# Mutating a minibinder against a DUF6088 family protein

The target is a DUF6088 family protein from Pseudomonadota, possibly a single domain of it.

Target sequence: MKNISESCFYFIAGHGKGWAFSPSDLAGRFSRQQADNLLSDLTWQGKIRRVARGMYDYPRYSELLQMTLAPDIAEVAAAYARKFGWRIEVSGESALNLLGVSTQV

Starting minibinder: MITKEERKNETKEERKERERKENQEEYKLFMQIGEWLYEKGKLSDEELKIIMDFFSWLARHNVYNPPELKEALKILSKGMKQ

All structures here were computed, and each change in binding reflects how a structure prediction model rated that variant's interface, with nothing measured.

## Helix 2 and the target's arginines

Trial 1 combined E19K, E26N and M80S. On the binder's helix 2, Glu19 grazed target Arg53 and Glu26 formed a salt bridge with it, while Met80 on helix 4 lay against target Ala77 and Trp86. The modelled interaction got much weaker, with no reliable pose. Removing negative charge near an arginine and shrinking a hydrophobic side chain could each have contributed.

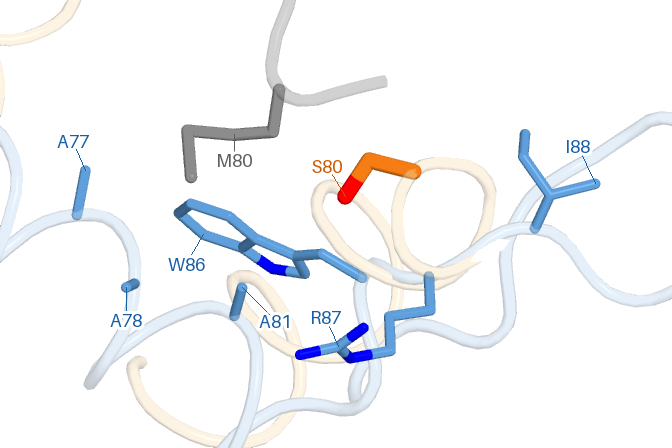
M80S overlaid on the parent's pose near target Ala77, Trp86 and Ile88, with the old side chain gray, the new one orange and target residues blue. The close-ups each come from a single predicted structure, whose polar contacts are dashed; the text goes by what most predictions agree on, which may be fewer bonds.

Trial 2 made E25D and L76R. Binder Glu25 paired with target Arg50 and touched Ala52, and binder Leu76 rested on target Trp86. These mutations were predicted to destabilize the complex severely, and the binder's placement became uncertain. Aspartate keeps the charge but has less reach, and arginine put a charge into a hydrophobic contact, so either could have been responsible.

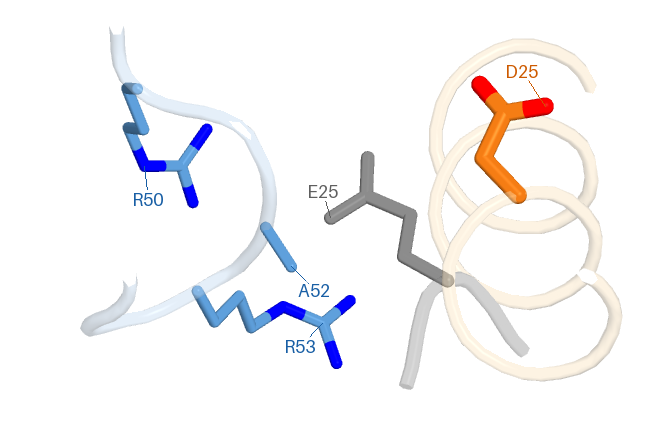
E25D beside target Arg50, Ala52 and Arg53.

Trial 3 tried E22D and L29I on helix 2. Binder Glu22 bridged to target Arg50 and Arg53, and binder Leu29 sat against target Val51 and Tyr80. The modelled interaction got stronger, and this variant became the parent sequence. In a shifted pose, Asp22 kept the Arg50 salt bridge and still leaned on Arg53, while Ile29 touched the same residues as the leucine. Similar chemistry in a different shape may have seated the helix better, though the contacts showed no obvious gain.

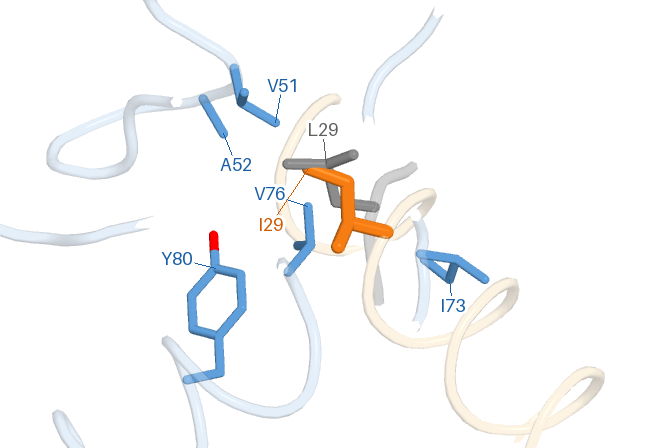
L29I among target Val51, Ile73, Val76 and Tyr80.

Trial 4 brought in N23Y, Q32R and L76V. Binder Asn23 hydrogen-bonded to target Arg53, Gln32 lay on target Ile73, and Leu76 on target Trp86. The set was predicted to destabilize the complex. The pose moved: Tyr23 only brushed Arg53, Arg32 stayed on Ile73, and Val76 had no lasting contact. Binder Glu25 regained a contact with target Ala52, but the lost hydrogen bond and the shorter reach at 76 probably mattered more.

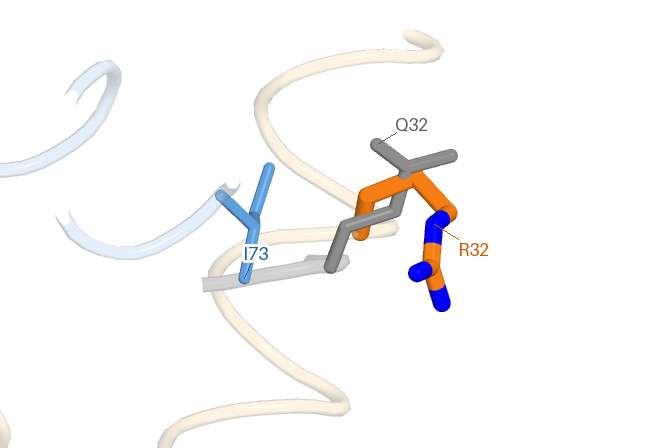
Q32R next to target Ile73.

## Helix 4 and the surface around target Trp86

Trial 5 paired N65L, in a binder loop, with K70S on helix 4. Asn65 only skimmed target Val105, and Lys70 did the same with target Leu98. The modelled interaction weakened sharply, and no dependable pose emerged. Such marginal contacts did not explain the loss. Asparagine often supports turns and serine is a poor helix former, so the binder's own shape may have suffered.

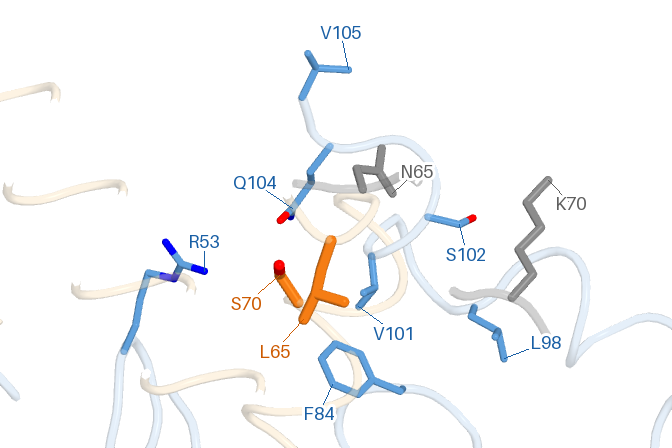
N65L and K70S overlaid on the parent's pose, with target Phe84, Leu98 and Val105.

In trial 6, helix 4 received S77K and K81Q. Binder Ser77 touched target Trp86, and binder Lys81 by then made only glancing contact with target Glu89. The pair was predicted to stabilize the complex and was carried forward. With the pose adjusted, Lys77 lay on Trp86, and Gln81 rested against target Arg87 and hydrogen-bonded to its backbone. Lysine's long chain can cover an aromatic ring, and a neutral amide suits an arginine's surroundings better than another positive charge, so both may have helped.

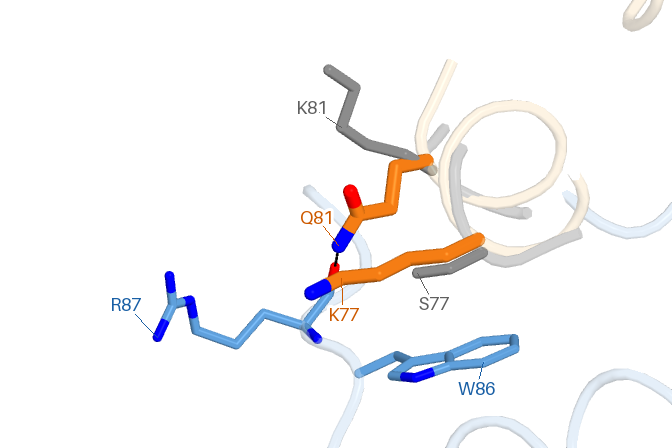
K81Q and S77K by target Trp86 and Arg87, with the old binder overlaid on the new pose.

Trial 7 tested E25Q and M80I. Binder Glu25 held its salt bridge to target Arg50, and Met80 reached target Ala77, Trp86 and Ile88. The modelled interaction was essentially unchanged, so the parent sequence stayed. Gln25 traded the salt bridge for a hydrogen bond to the backbone of target Val51 and contact with Ala52, which may have been a fair exchange. Ile80 kept Ala77 and Trp86 but no longer reached Ile88.

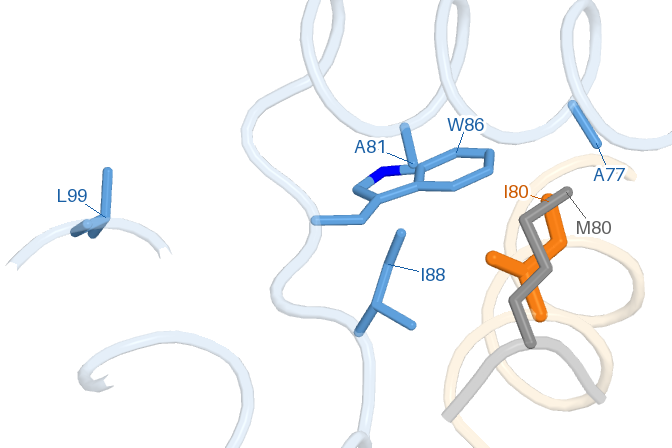
M80I near target Ala77, Trp86 and Ile88.

## The target's Ile73 patch and the binder's loop

Trial 8 introduced Q32L, Y64D and L69R. Binder Gln32 lay on target Ile73, Tyr64 in the loop lay on target Arg53, and Leu69 on helix 4 had no consistent partner. The modelled interaction got stronger, making this the new parent sequence. Leu32 merely brushed Ile73, Asp64 made no lasting contact, Arg69 grazed target Phe84, and binder Ile29 lost target Tyr80. These contacts did not account for the gain, though an acid at 64 might have complemented the target's arginines from a distance.

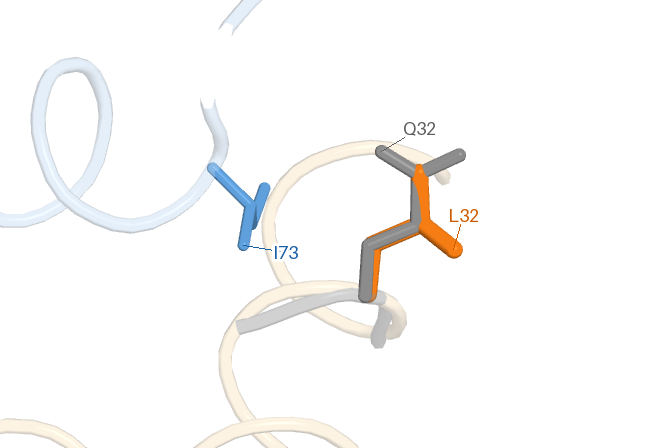
Q32L beside target Ile73.

Trial 9 combined I33V with the reversion D64Y. Binder Ile33 nestled against target Ile73 and Ala77, while Asp64 had no stable contact. A large destabilization of the complex was predicted. Val33 kept Ala77 but lost Ile73, Tyr64 did not recover its Arg53 contact, and binder Met1 picked up target Thr43. Valine is a carbon smaller and may have underfilled the hydrophobic patch, but the loss of charge at 64 was an equally open explanation.

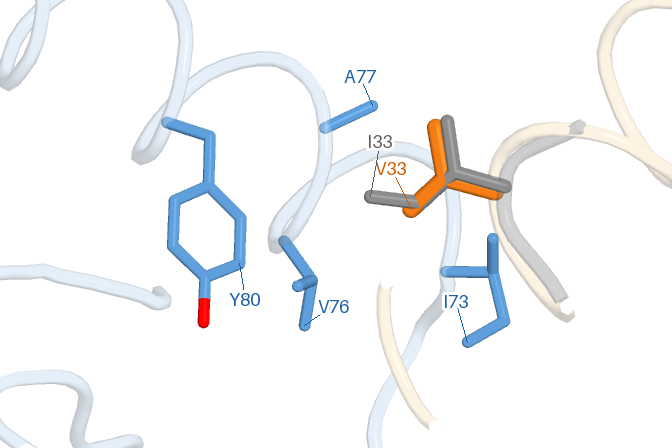
I33V facing target Ile73, Val76, Ala77 and Tyr80.

Trial 10 repeated E25Q and M80I on the newer parent sequence, where binder Glu25 bridged to target Arg50 and Met80 touched target Ala77 and Trp86. This time the modelled interaction got weaker. Gln25 hydrogen-bonded to the backbone of target Val51 and touched Val51 and Ala52, Ile80 kept methionine's partners, and binder Met1 reached target Thr43. The contacts gave no clear reason for the difference from trial 7, which suggests that the pair's effect depended on the surrounding sequence.

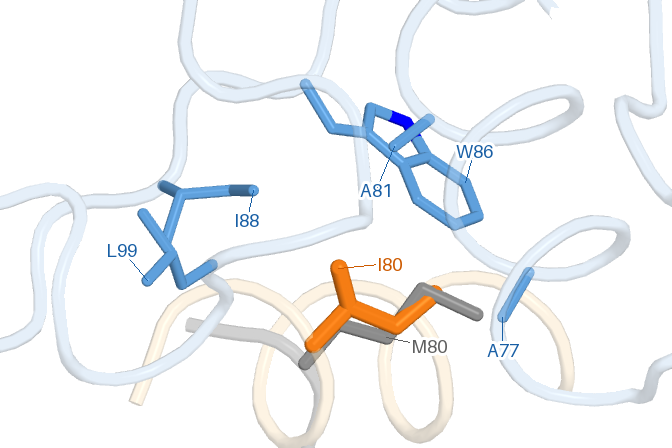
M80I with target Ala77, Ala81, Trp86 and Ile88.

Trial 11 put D64Y together with M80I. Binder Asp64 had no regular partner, and Met80 rested on target Ala77 and Trp86. The combination was predicted to destabilize the complex greatly. The pose shifted, Ile80 kept only Ala77, and Tyr64 found nothing to hold. A branched side chain may adapt less readily than flexible methionine, but Ile80 had reached Trp86 in other variants, so the loop mutation was also suspect.

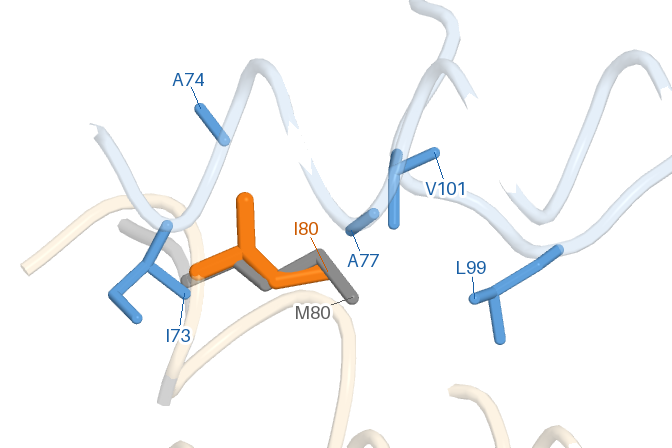
M80I near target Ile73, Ala74 and Ala77, with the old binder overlaid on the new pose.

Trial 12 joined E25Q to the reversion L32Q. Binder Glu25 paired with target Arg50, and Leu32 just brushed target Ile73. The modelled interaction held about level, and the parent sequence was retained. Gln25 again bonded to the backbone of target Val51 and touched Ala52, Gln32 settled back on Ile73, and binder Met1 contacted target Thr43. Unless the two effects cancelled, Leu32 had contributed little in trial 8, and M80I was the likelier cost in trial 10.

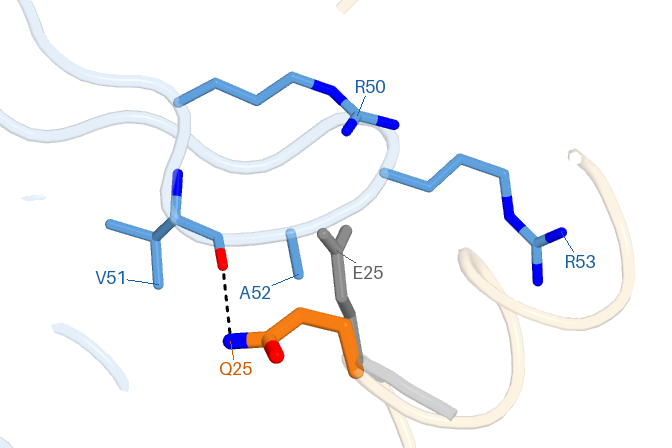
E25Q alongside target Arg50, Val51, Ala52 and Arg53.

## Charged and hydrophobic contacts along both helices

Trial 13 made E26P, K40R and K77L. Binder Glu26 formed a salt bridge with target Arg53, Lys40 had no persistent contact, and Lys77 lay on target Trp86. The modelled interaction became far weaker, without a trustworthy pose. Proline was the leading suspect, because it both removed the charge and deprived helix 2 of a backbone hydrogen bond, although the other mutations were not tested separately.

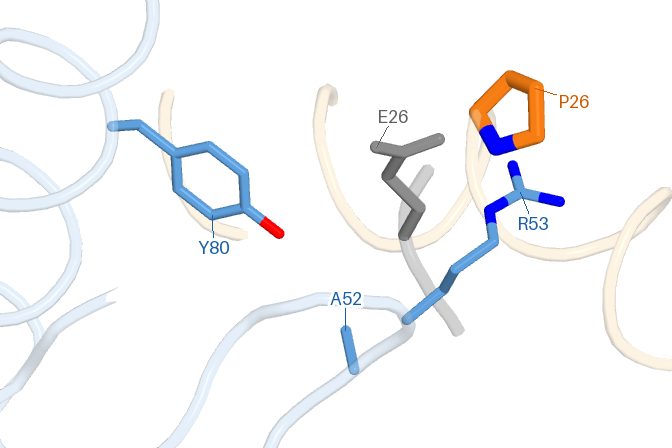
E26P overlaid on the parent's pose, near target Ala52, Arg53 and Tyr80.

Trial 14 carried M1N, Y27F and I33V. Neither Met1 nor Tyr27 of the binder consistently touched the target, whereas Ile33 sat on target Ile73 and Ala77. Together the mutations were predicted to destabilize the complex heavily. Asn1 touched and hydrogen-bonded to target Arg50, Phe27 made no steady contact, and Val33 kept both partners. No lost contact explained the result, but a second large drop with valine, now with Asp64 intact, hinted that side-chain volume mattered at 33.

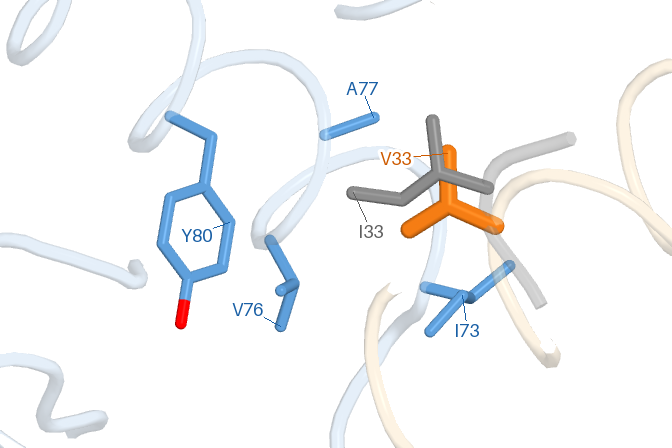
I33V against target Ile73, Val76, Ala77 and Tyr80.

Trial 15 consisted of E25A and K77E. Binder Glu25 bridged to target Arg50, and binder Lys77 covered target Trp86. The result was a weaker modelled interaction. Ala25 touched only target Ala52, Glu77 stayed on Trp86, and binder Ile29 regained target Tyr80. Unlike glutamine, alanine offered no hydrogen bond in place of the salt bridge, and a carboxylate probably suited the electron-rich tryptophan ring less well than lysine did.

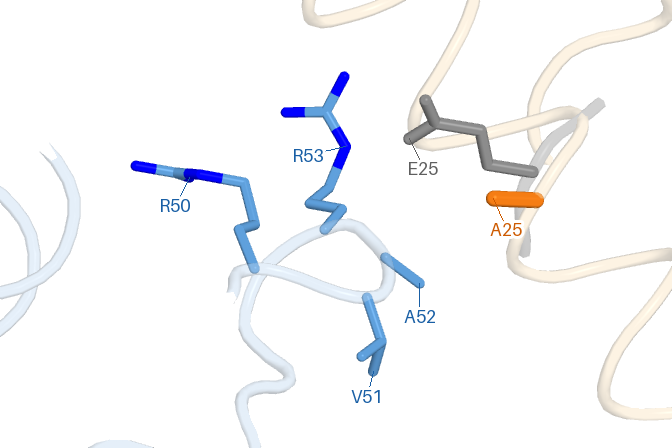
E25A close to target Arg50, Val51 and Ala52.

Trial 16 tried I33S and K42M. Binder Ile33 contacted target Ile73 and Ala77, and Lys42, in a loop, had no lasting partner. The prediction was a severe destabilization of the complex, with the binder's position unresolved. A small polar serine would have left the hydrophobic patch poorly covered, in line with the valine variants, though K42M could have added to the loss.

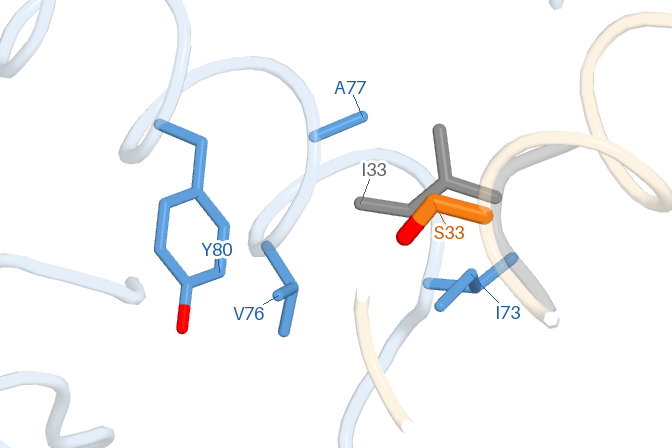
I33S overlaid on the parent's pose, facing target Ile73, Ala77 and Tyr80.

Trial 17 paired E25D with M80R. Binder Glu25 was bridged to target Arg50, and Met80 lay against target Ala77 and Trp86. The modelled interaction weakened drastically, and no convincing pose was found. Arginine probably forced a charge into a nonpolar site. As in trial 2, however, Asp25 came with a new arginine facing Trp86, so their effects could not be separated.

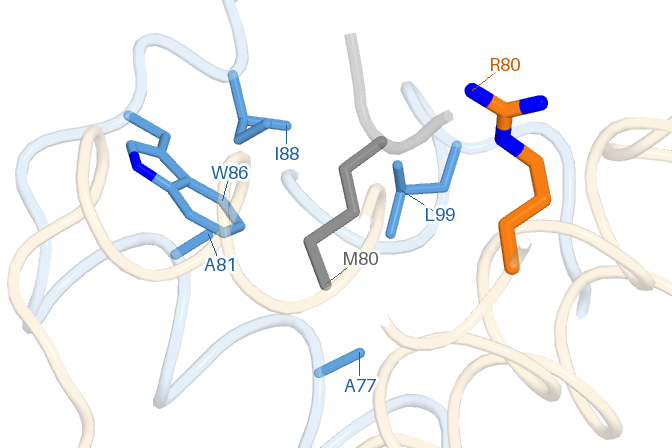
M80R overlaid on the parent's pose, among target Ala77, Trp86 and Ile88.

Trial 18 combined E25Q, I33V and D64Y. Binder Glu25 paired with target Arg50, Ile33 touched target Ile73 and Ala77, and Asp64 had no steady partner. These were predicted to destabilize the complex substantially. Gln25 made its usual contacts with the target's Val51 backbone and Ala52, Val33 lost Ile73, and Tyr64 grazed target Arg53. Binder Met1 gained target Thr43, while binder Leu73 lost target Trp86. Trial 9 had fared similarly without E25Q, which pointed to Val33, Tyr64 or both.

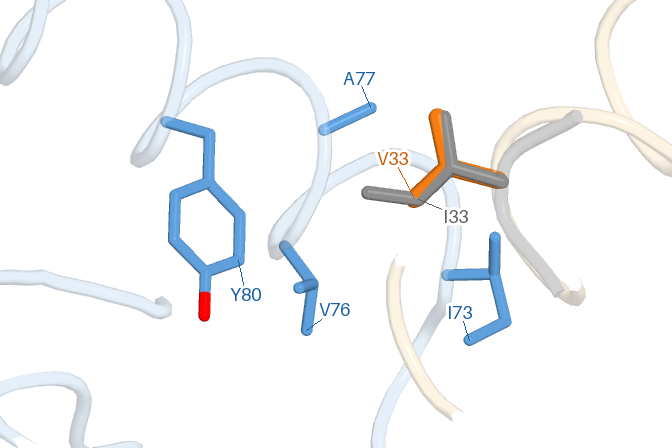
I33V beside target Ile73, Val76, Ala77 and Tyr80.

Trial 19 made E26R and F30I. Binder Glu26 held a salt bridge to target Arg53, and binder Phe30 lay against target Tyr80 and Phe84. The modelled interaction got much weaker, leaving no credible pose. Arg26 would have faced a like charge, and isoleucine lacked the broad ring that had met the target's aromatics, so both were plausible causes.

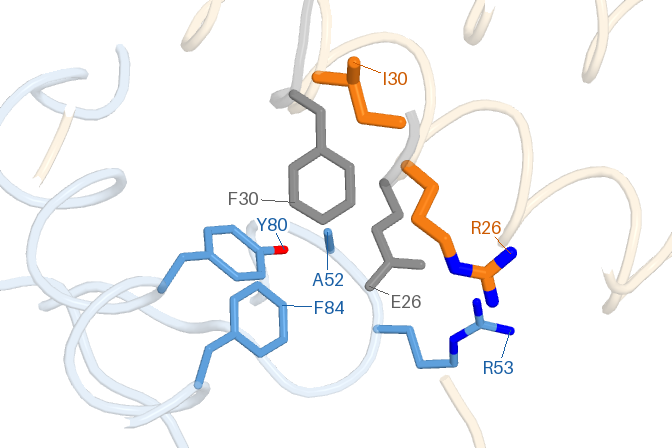
E26R and F30I overlaid on the parent's pose, with target Arg53, Tyr80 and Phe84.

## The interface as a whole

The best design came from trial 8 and carried E22D, L29I, Q32L, Y64D, L69R, S77K and K81Q. Its modelled interaction was far stronger than the starting design's, and its interface was predicted with confidence.

Final sequence: MITKEERKNETKEERKERERKDNQEEYKIFMLIGEWLYEKGKLSDEELKIIMDFFSWLARHNVDNPPERKEALKILKKGMQQ

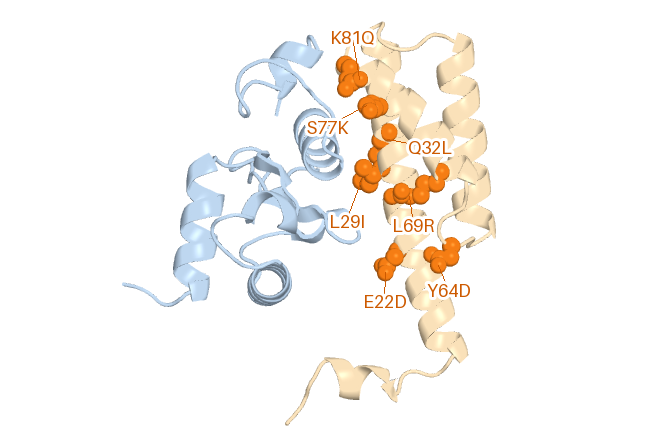
The final complex, with the target pale blue, the binder pale orange and side chains that differ from the start as orange spheres.

Since mutations always came in groups, preferences at single positions remain inferences. Facing target Arg50 and Arg53, the predictions favored acidic and hydrogen-bonding side chains: binder Asp22, Asn23, Glu25 and Glu26. Glutamine could sometimes stand in at 25, but every variant that replaced Glu26 fared much worse.

Further along helix 2, they favored substantial hydrophobic side chains: Ile29 on target Val51, Phe30 on target Tyr80 and Phe84, and Ile33 and Trp36 over target Ile73 and Ala77. On helix 4, they favored surrounding target Trp86 with Leu73, Leu76, Met80 and the long chain of Lys77, with Gln81 bonding to the backbone of target Arg87. Asp64 also looked worth keeping despite its lack of direct contact.

The predictions argued against shrinking binder positions 33 or 76, putting arginine at 76 or 80, placing proline or a positive charge at 26, and assuming that peripheral residues such as Asn65 and Lys70 are free to change.